The target is a BLUF domain-containing protein from Rhodothermales, and the sequence used here may represent just one of its domains.

Target sequence: MDDLYALVYVSEAVSPFTEAELDTLLEVSRAYNRRLGVTGFLAYEDPVAEERPGTFVQRIEGPRDAVRDVFEQRILPATRHVNVEVKMEGAIRQRTFGDWTMAFQRRAADDPEGFDHLVDRLGPPPA

Starting design, a 75-residue minibinder: MKKEFEEVEVELPVDGKTYNALKIKEAKDGYSLLAQENVNGKIKYTVFKINKKDPSTLTMKSVSKEEAEELLKSA

The predicted pose of the binder on its target:
Amino acid sequence: MDDLYALVYVSEAVSPFTEAELDTLLEVSRAYNRRLGVTGFLAYEDPVAEERPGTFVQRIEGPRDAVRDVFEQRILPATRHVNVEVKMEGAIRQRTFGDWTMAFQRRAADDPEGFDHLVDRLGPPPA
Amino acid sequence: MKKEFEEVEVELPVDGKTYNALKIKEAKDGYSLLAQENVNGKIKYTVFKINKKDPSTLTMKSVSKEEAEELLKSA
Repeated sequence: MDDLYALVYVSEAVSPFTEAELDTLLEVSRAYNRRLGVTGFLAYEDPVAEERPGTFVQRIEGPRDAVRDVFEQRILPATRHVNVEVKMEGAIRQRTFGDWTMAFQRRAADDPEGFDHLVDRLGPPPA
Repeated sequence: MKKEFEEVEVELPVDGKTYNALKIKEAKDGYSLLAQENVNGKIKYTVFKINKKDPSTLTMKSVSKEEAEELLKSA
């Protein structure tokens, strides 16, 4: 498989996600990813009251058409988030999260690794 | 060893590093682990949920020190 692809985006939750809503999101998204051979990592960082919304960052990996399908058919049209911004997109030589249909991390708003640092760590394709 | 918890190694997806974690809950189809990590001089506590039927579905949750201590007391 010579044409692996990755995409990293960030977005803002329209309203805070509950644990049950995150569980449902994960179940549906993981099933979709598995069918298309997509792997990746998703994080949700809890909001700060009314000062800062909950945020998502996700890296998805797989064949280019599959990655684009997940992004265009599931991520972009989803109504629970807005301000979707692609941070990195392109060909990669190997998967970073190949063992995971979607590994997931729920982060406290005061996580010692700042959200921007996590985004940067997910963005670059391997050399 | 005088620990009440089984130690389990868990590999973090992002960097591939292995951490020693304490199994704090076990159920028929999975288990929960508690790990701590030094991140630039700050301690981060993470609960991992492992699904034995589908290990590709790892879930992690950041918890406070107080919550981690309560989990250890109630496990």

The site centres on a target strand running from Ala103 to Arg107, which pairs with the binder's fifth strand. Around it lie the target's helical Arg30 and Arg34, a loop bearing Phe97, Trp100 and Thr101, and an acidic loop containing Asp111. All structures are computed models, and effects on binding are predicted from them rather than measured. Each variant is compared with its parent, the best design so far.

## Variant 1: E11W

Glu11, in the binder's first strand, has no steady contact with the target. If E11W is introduced, binding is predicted to stay about the same. Tryptophan finds no partner either, probably because this position lies outside the interface, and the starting design remains the parent.

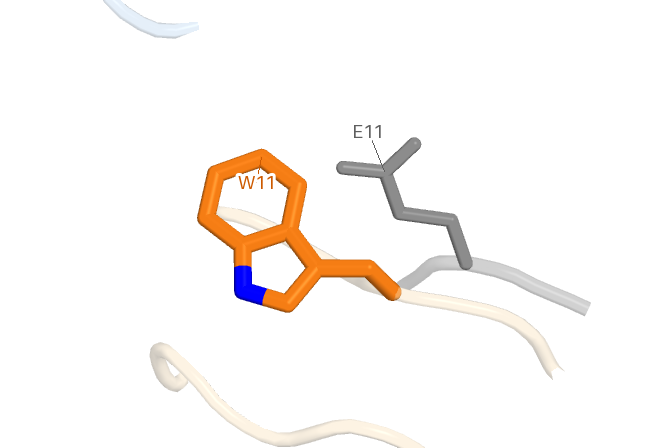
E11W, with the old side chain gray and the new one orange; target residues, blue in other close-ups, are too distant to be drawn. Throughout, dashed lines are the polar contacts of just the one model drawn; the description keeps to bonds found in a majority of the models.

## Variant 2: S56N

Binder loop residue Ser56 hydrogen-bonds to the target's Arg34 and Thr101 and rests against Trp100. With S56N in place, predicted binding falls sharply. Asparagine keeps the backbone pairing with Thr101 but trades serine's other contacts for a hydrogen bond to the backbone of target Asp99. The longer amide apparently cannot reproduce the hydroxyl's geometry.

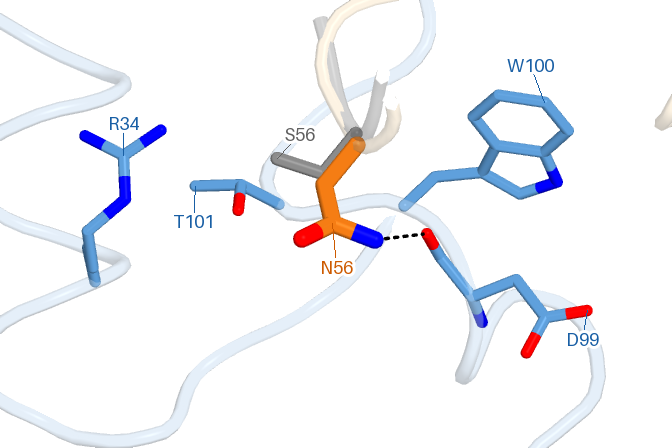
S56N with target Arg34, Asp99, Trp100 and Thr101.

## Variant 3: L58H

Leu58, in the same binder loop, packs against target Trp100 while its backbone bonds to Arg30 and Phe104. The modelled interface after L58H is plausibly far less stable. No reliable binding pose emerges, perhaps because a polar ring is a poor replacement for an aliphatic group beside Trp100.

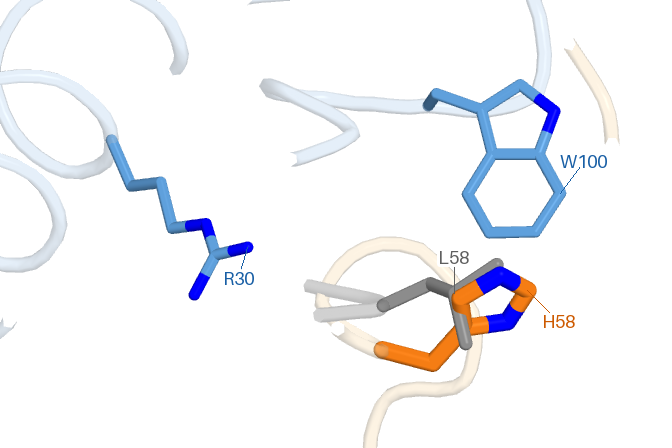
L58H with target Arg30 and Trp100.

## Variant 4: M60L

Met60, in the binder's fifth strand, pairs with the backbone of target Phe104 and Arg106 and touches Gln105. Per the model, M60L probably impairs recognition of the target. Leucine retains all these contacts, so they do not explain the decline.

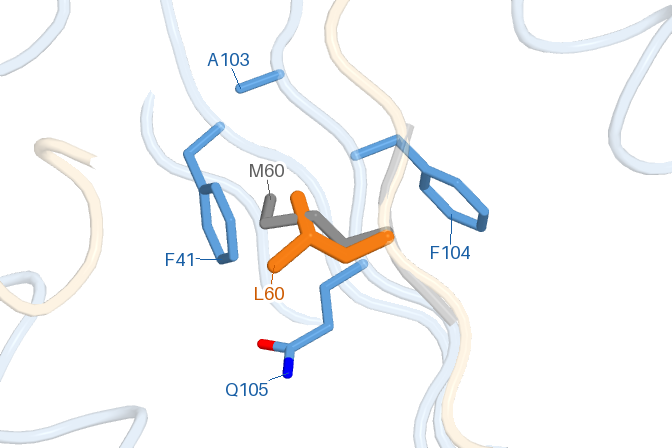
M60L with target Phe41, Ala103, Phe104 and Gln105.

## Variant 5: D54F

Binder loop residue Asp54 forms a salt bridge with target Arg34. With D54F, the modelled complex seems much more loosely bound. Phenylalanine makes no lasting target contact, and added packing by binder Lys61 and Ser62 apparently cannot make up for the lost charge pair.

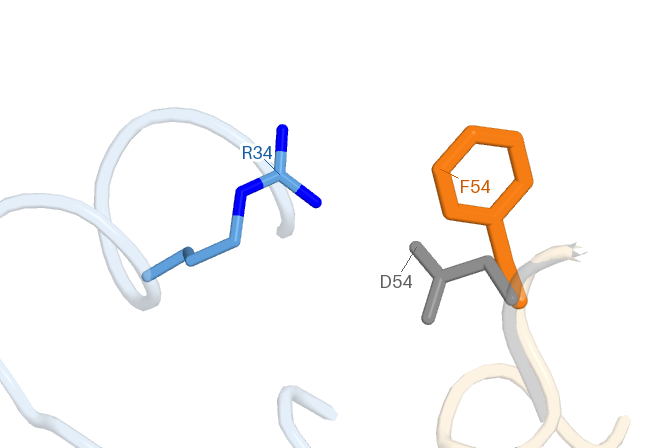
D54F with target Arg34.

## Variant 6: P13Y

Pro13, in a binder loop, nestles against the target's Phe97, Trp100 and Ala103. If P13Y is introduced, binding is expected to weaken greatly. The binder can no longer be placed with confidence. Tyrosine may be too large for this hydrophobic patch, or the loop may need proline's rigidity.

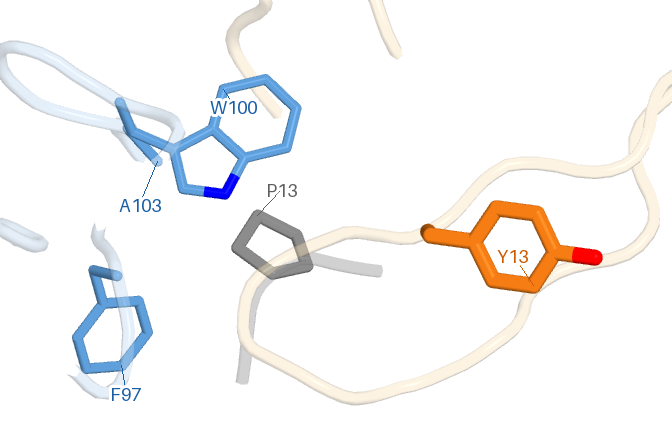
P13Y laid onto the parent's pose, with target Phe97, Trp100 and Ala103.

## Variant 7: S62E

Ser62, in the binder's fifth strand, pairs with the backbone of target Arg106 and touches Arg107. With S62E in place, predicted binding rises. Glutamate keeps those contacts, packs against target Ala108 and Asp111, and hydrogen-bonds to the Ala108 backbone. Its longer reach seems to outweigh any repulsion from target Asp110 and Asp111. S62E is carried forward.

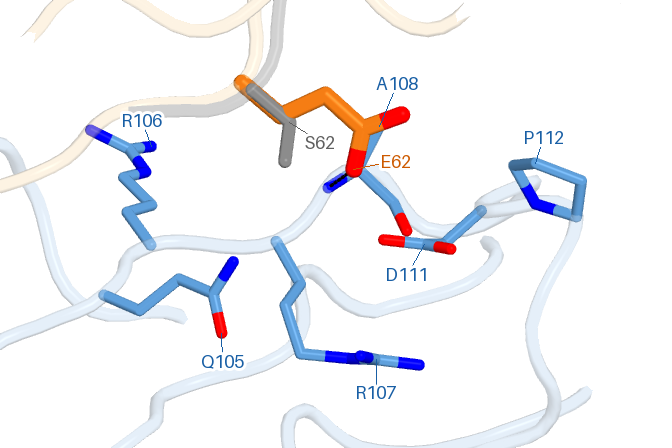
S62E with target Arg106, Arg107, Ala108 and Asp111.

## Variant 8: M60H

In the new parent, binder Met60 still lies in the paired strand against target Gln105. The computed interface after M60H is plausibly much less stable. No dependable pose is found, which suggests that a rigid, polar ring fits poorly where flexible methionine sat.

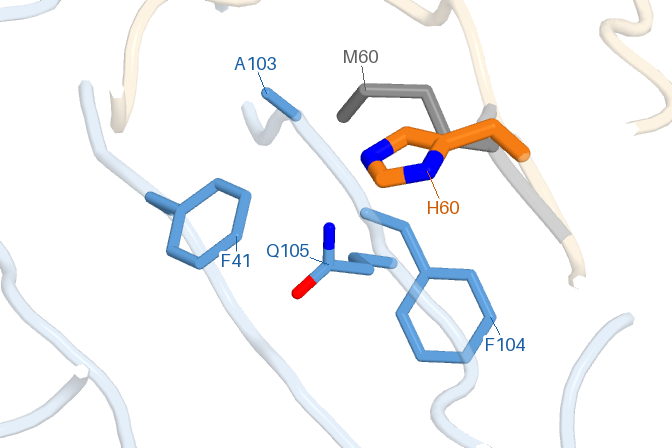
M60H with target Phe41, Ala103, Phe104 and Gln105.

## Variant 9: E62R

Binder Glu62 bonds to the backbone of target Arg106 and Ala108, close to the acidic loop's carboxylates. Per the model, E62R probably impairs recognition severely. Arginine forms salt bridges with target Asp111 and Glu113 but loses those backbone bonds and the packing against Arg107. The new charge pairs appear to be worth less than the contacts they replace.

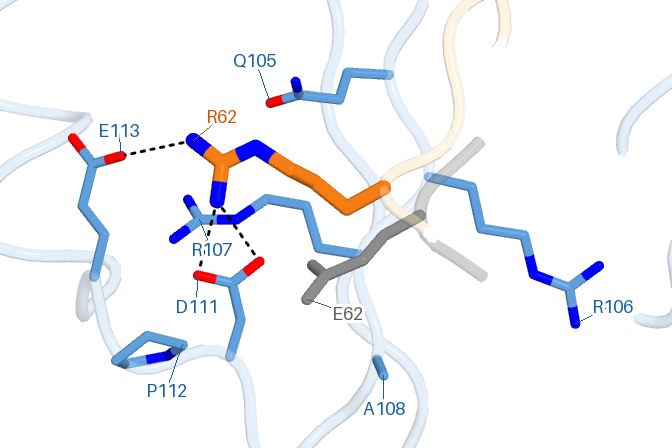
E62R with target Arg106, Arg107, Ala108, Asp111 and Glu113.

## Variant 10: S56A

The hydroxyl of binder Ser56 bonds to target Arg34 and Thr101. With S56A, the predicted complex seems more loosely bound. Alanine preserves the backbone bonds to Thr101 and the contact with Trp100, so the missing hydroxyl is the likely cause.

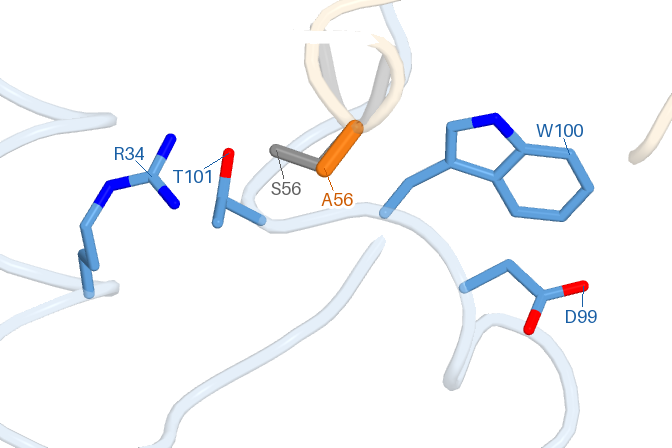
S56A with target Arg34, Asp99, Trp100 and Thr101.

## Variant 11: S56V

Binder Ser56 engages target Thr101 through both side chain and backbone. If S56V is introduced, binding is predicted to weaken substantially. Valine still touches target Trp100 but lacks the hydroxyl's bonds and keeps only part of the backbone bonding, while binder Pro13 loses contact with Trp100. The branched side chain may nudge the binder out of position.

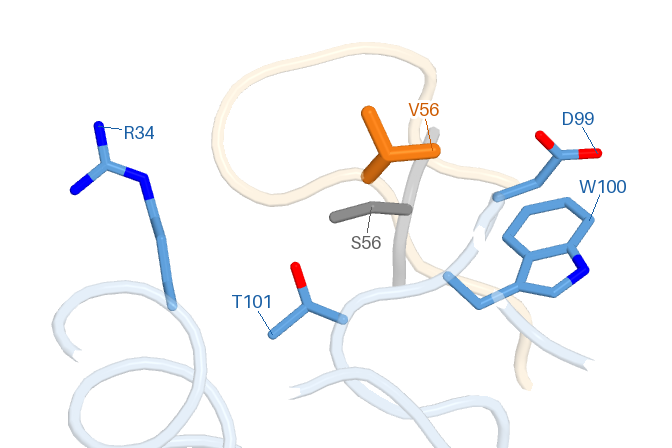
S56V with target Arg34, Asp99, Trp100 and Thr101.

## Variant 12: S56F

The small Ser56 of the binder sits among target Arg34, Trp100 and Thr101. With S56F in place, computed binding falls steeply. The model settles on no convincing arrangement, probably because there is too little room for a phenyl ring.

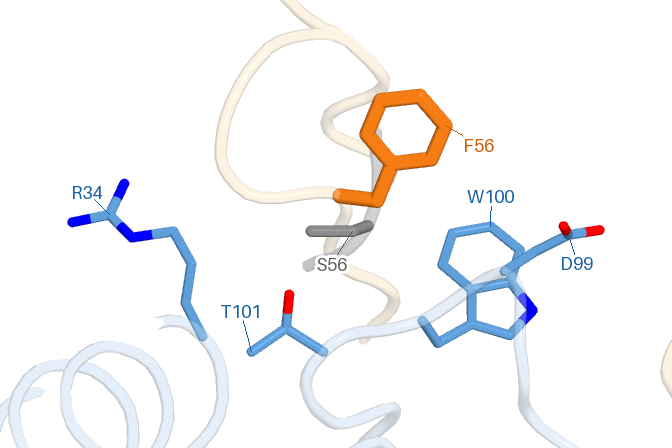
S56F with target Arg34, Asp99, Trp100 and Thr101.

## Variant 13: L58I

The side chain of binder Leu58 leans on target Trp100. The modelled interface after L58I is plausibly as stable as before. Isoleucine keeps this contact and the backbone bonds to target Arg30 and Phe104, and also touches Ala103. A similarly sized aliphatic group seems an even exchange, and the parent keeps leucine.

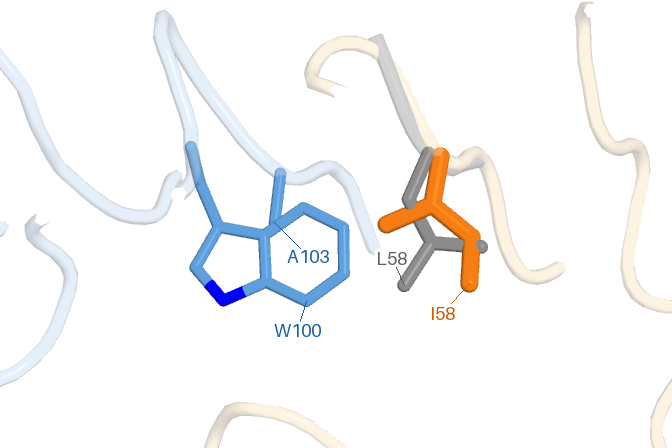
L58I with target Trp100 and Ala103.

## Variant 14: L58Y

Binder Leu58 links the target's helix at Arg30 to its strand at Phe104, next to Trp100. Per the model, L58Y probably causes a large loss of recognition. The binding pose becomes uncertain, as with histidine, suggesting that rings bearing polar groups do not suit this space.

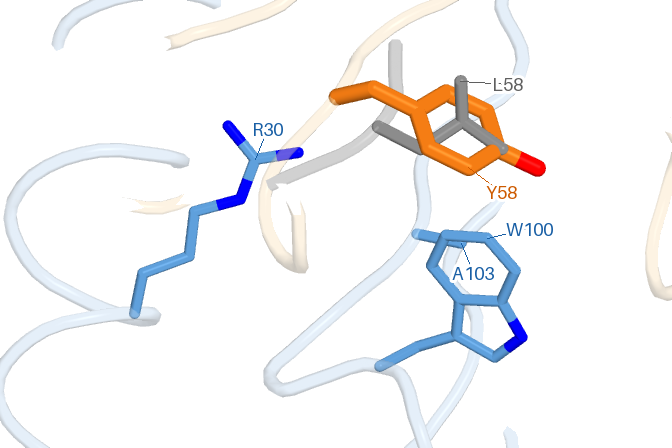
L58Y with target Arg30, Trp100 and Ala103.

## Variant 15: E37Q

Glu37, in the binder's third strand, makes no persistent target contact. With E37Q, the modelled complex seems more tightly bound. Glutamine makes none either, so direct contacts do not explain the gain, although removing a negative charge might ease longer-range repulsion from the target's acidic loop. E37Q joins S62E in the parent.

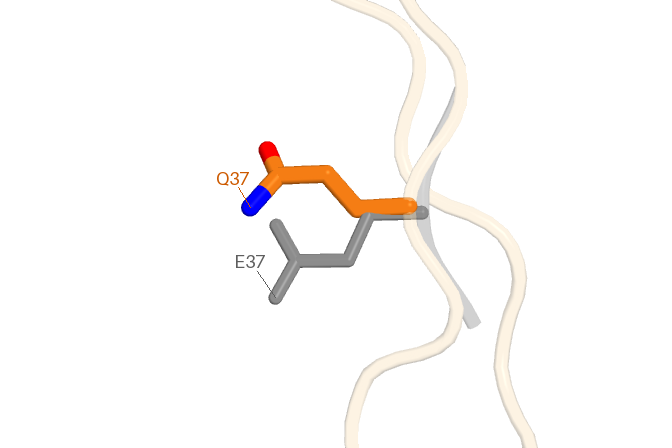
E37Q, with no target residue near enough to be drawn.

## Variant 16: E62K

Binder Glu62 lies along target Arg107 and bonds to the backbone on either side of it. If E62K is introduced, binding is expected to weaken markedly. Lysine gives up those contacts for salt bridges with target Asp111 and Glu113, and brings its positive charge near Arg107. As with arginine, this appears to be a poor trade.

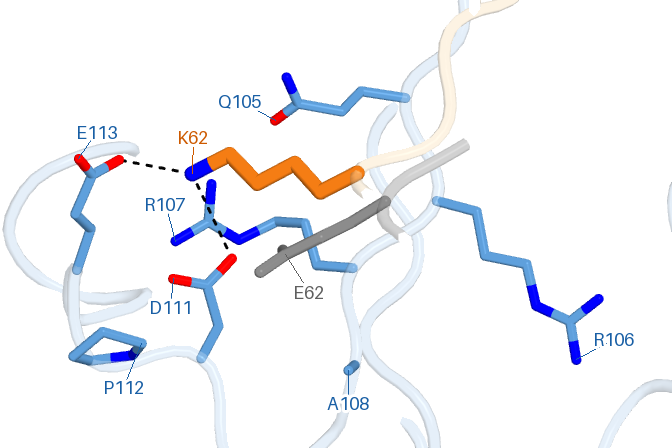
E62K with target Arg106, Arg107, Ala108, Asp111 and Glu113.

## Variant 17: L12D

Leu12, in the binder's first strand, has no steady partner on the target. With L12D in place, predicted binding rises. Aspartate has no partner either, but salt bridges appear between binder Lys42 and target Asp111 and between binder Glu62 and target Arg107. Meanwhile, binder Val14 loses contact with target Leu118, Arg121 and Leu122. The benefit may therefore come from a shift in how the binder sits. L12D is carried forward with S62E and E37Q.

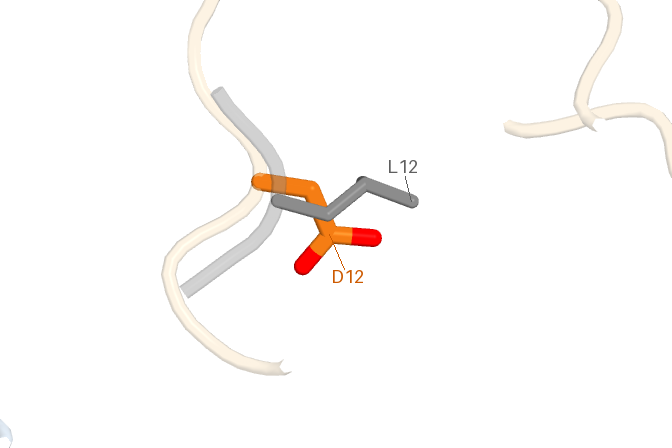
L12D, with no target residue near enough to be drawn.

## Variant 18: M60S

Binder Met60 contributes backbone pairing as well as packing against target Gln105. The predicted interface after M60S is plausibly less stable. Serine keeps the pairing and adds a hydrogen bond to the backbone of target Phe104, but the Gln105 contact disappears, as does the salt bridge from binder Lys42 to target Asp111. Serine is probably too small to fill methionine's place.

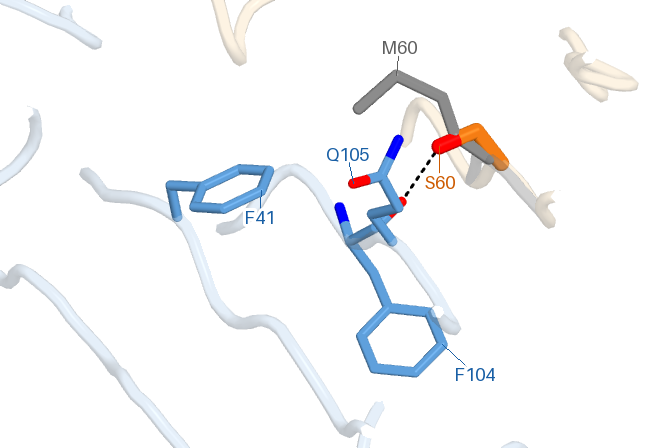
M60S with target Phe41, Phe104 and Gln105.

## Variant 19: E62R

Binder Glu62 now forms a salt bridge with target Arg107 in addition to its bond to the Ala108 backbone. With E62R in this parent, the computed complex seems far more loosely bound. Arginine again pairs with target Asp111 and Glu113, and this time the backbone pairing with Arg106 survives. Loss of the Ala108 bond and the Arg107 packing, shared by every basic replacement here, is thus a likelier cause, perhaps compounded by repulsion from Arg107.

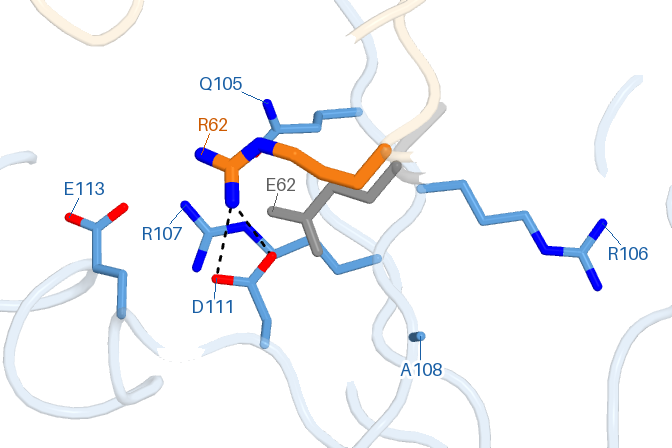
E62R with target Arg106, Arg107, Ala108, Asp111 and Glu113.

## The resulting design

The best design carries L12D, E37Q and S62E. It is predicted to bind far better than the starting design, and its interface is modelled with confidence.

Final sequence: MKKEFEEVEVEDPVDGKTYNALKIKEAKDGYSLLAQQNVNGKIKYTVFKINKKDPSTLTMKEVSKEEAEELLKSA

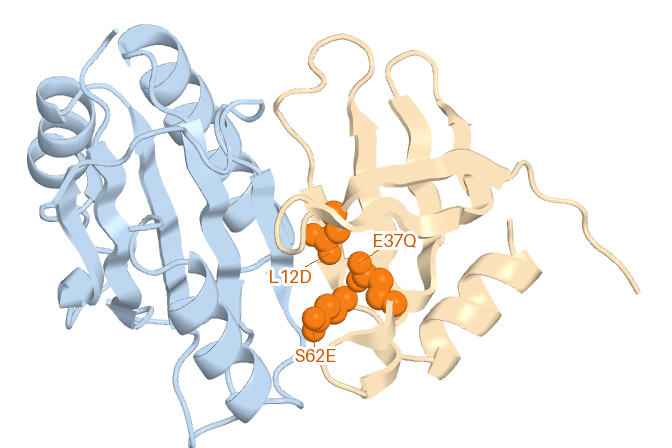
The final complex, with the target pale blue, the binder pale orange and the side chains changed by L12D, E37Q and S62E as orange spheres.

## What the target wants from a binder

The predictions favor a binder strand that pairs with the backbone of target Phe104 and Arg106 through positions 60 and 62. Methionine is preferred at 60 over leucine, serine and especially histidine. Glutamate is preferred at 62, where it can reach target Arg107 and the Ala108 backbone. Lysine and arginine are best avoided there, despite the salt bridges they form with the acidic loop.

In the preceding binder loop, the models favor aspartate at 54 opposite target Arg34, a small hydroxyl-bearing serine at 56 for Arg34 and Thr101, and leucine or isoleucine at 58 near Trp100. Binder Pro13 is worth keeping against target Phe97 and Trp100. Every aromatic replacement tried at these positions carries a large predicted cost.

The target's Asp111 is served by binder Lys42 and Lys44 from the fourth strand. Beyond the direct contacts, the predictions favor aspartate at binder position 12 and glutamine at 37, which probably act indirectly.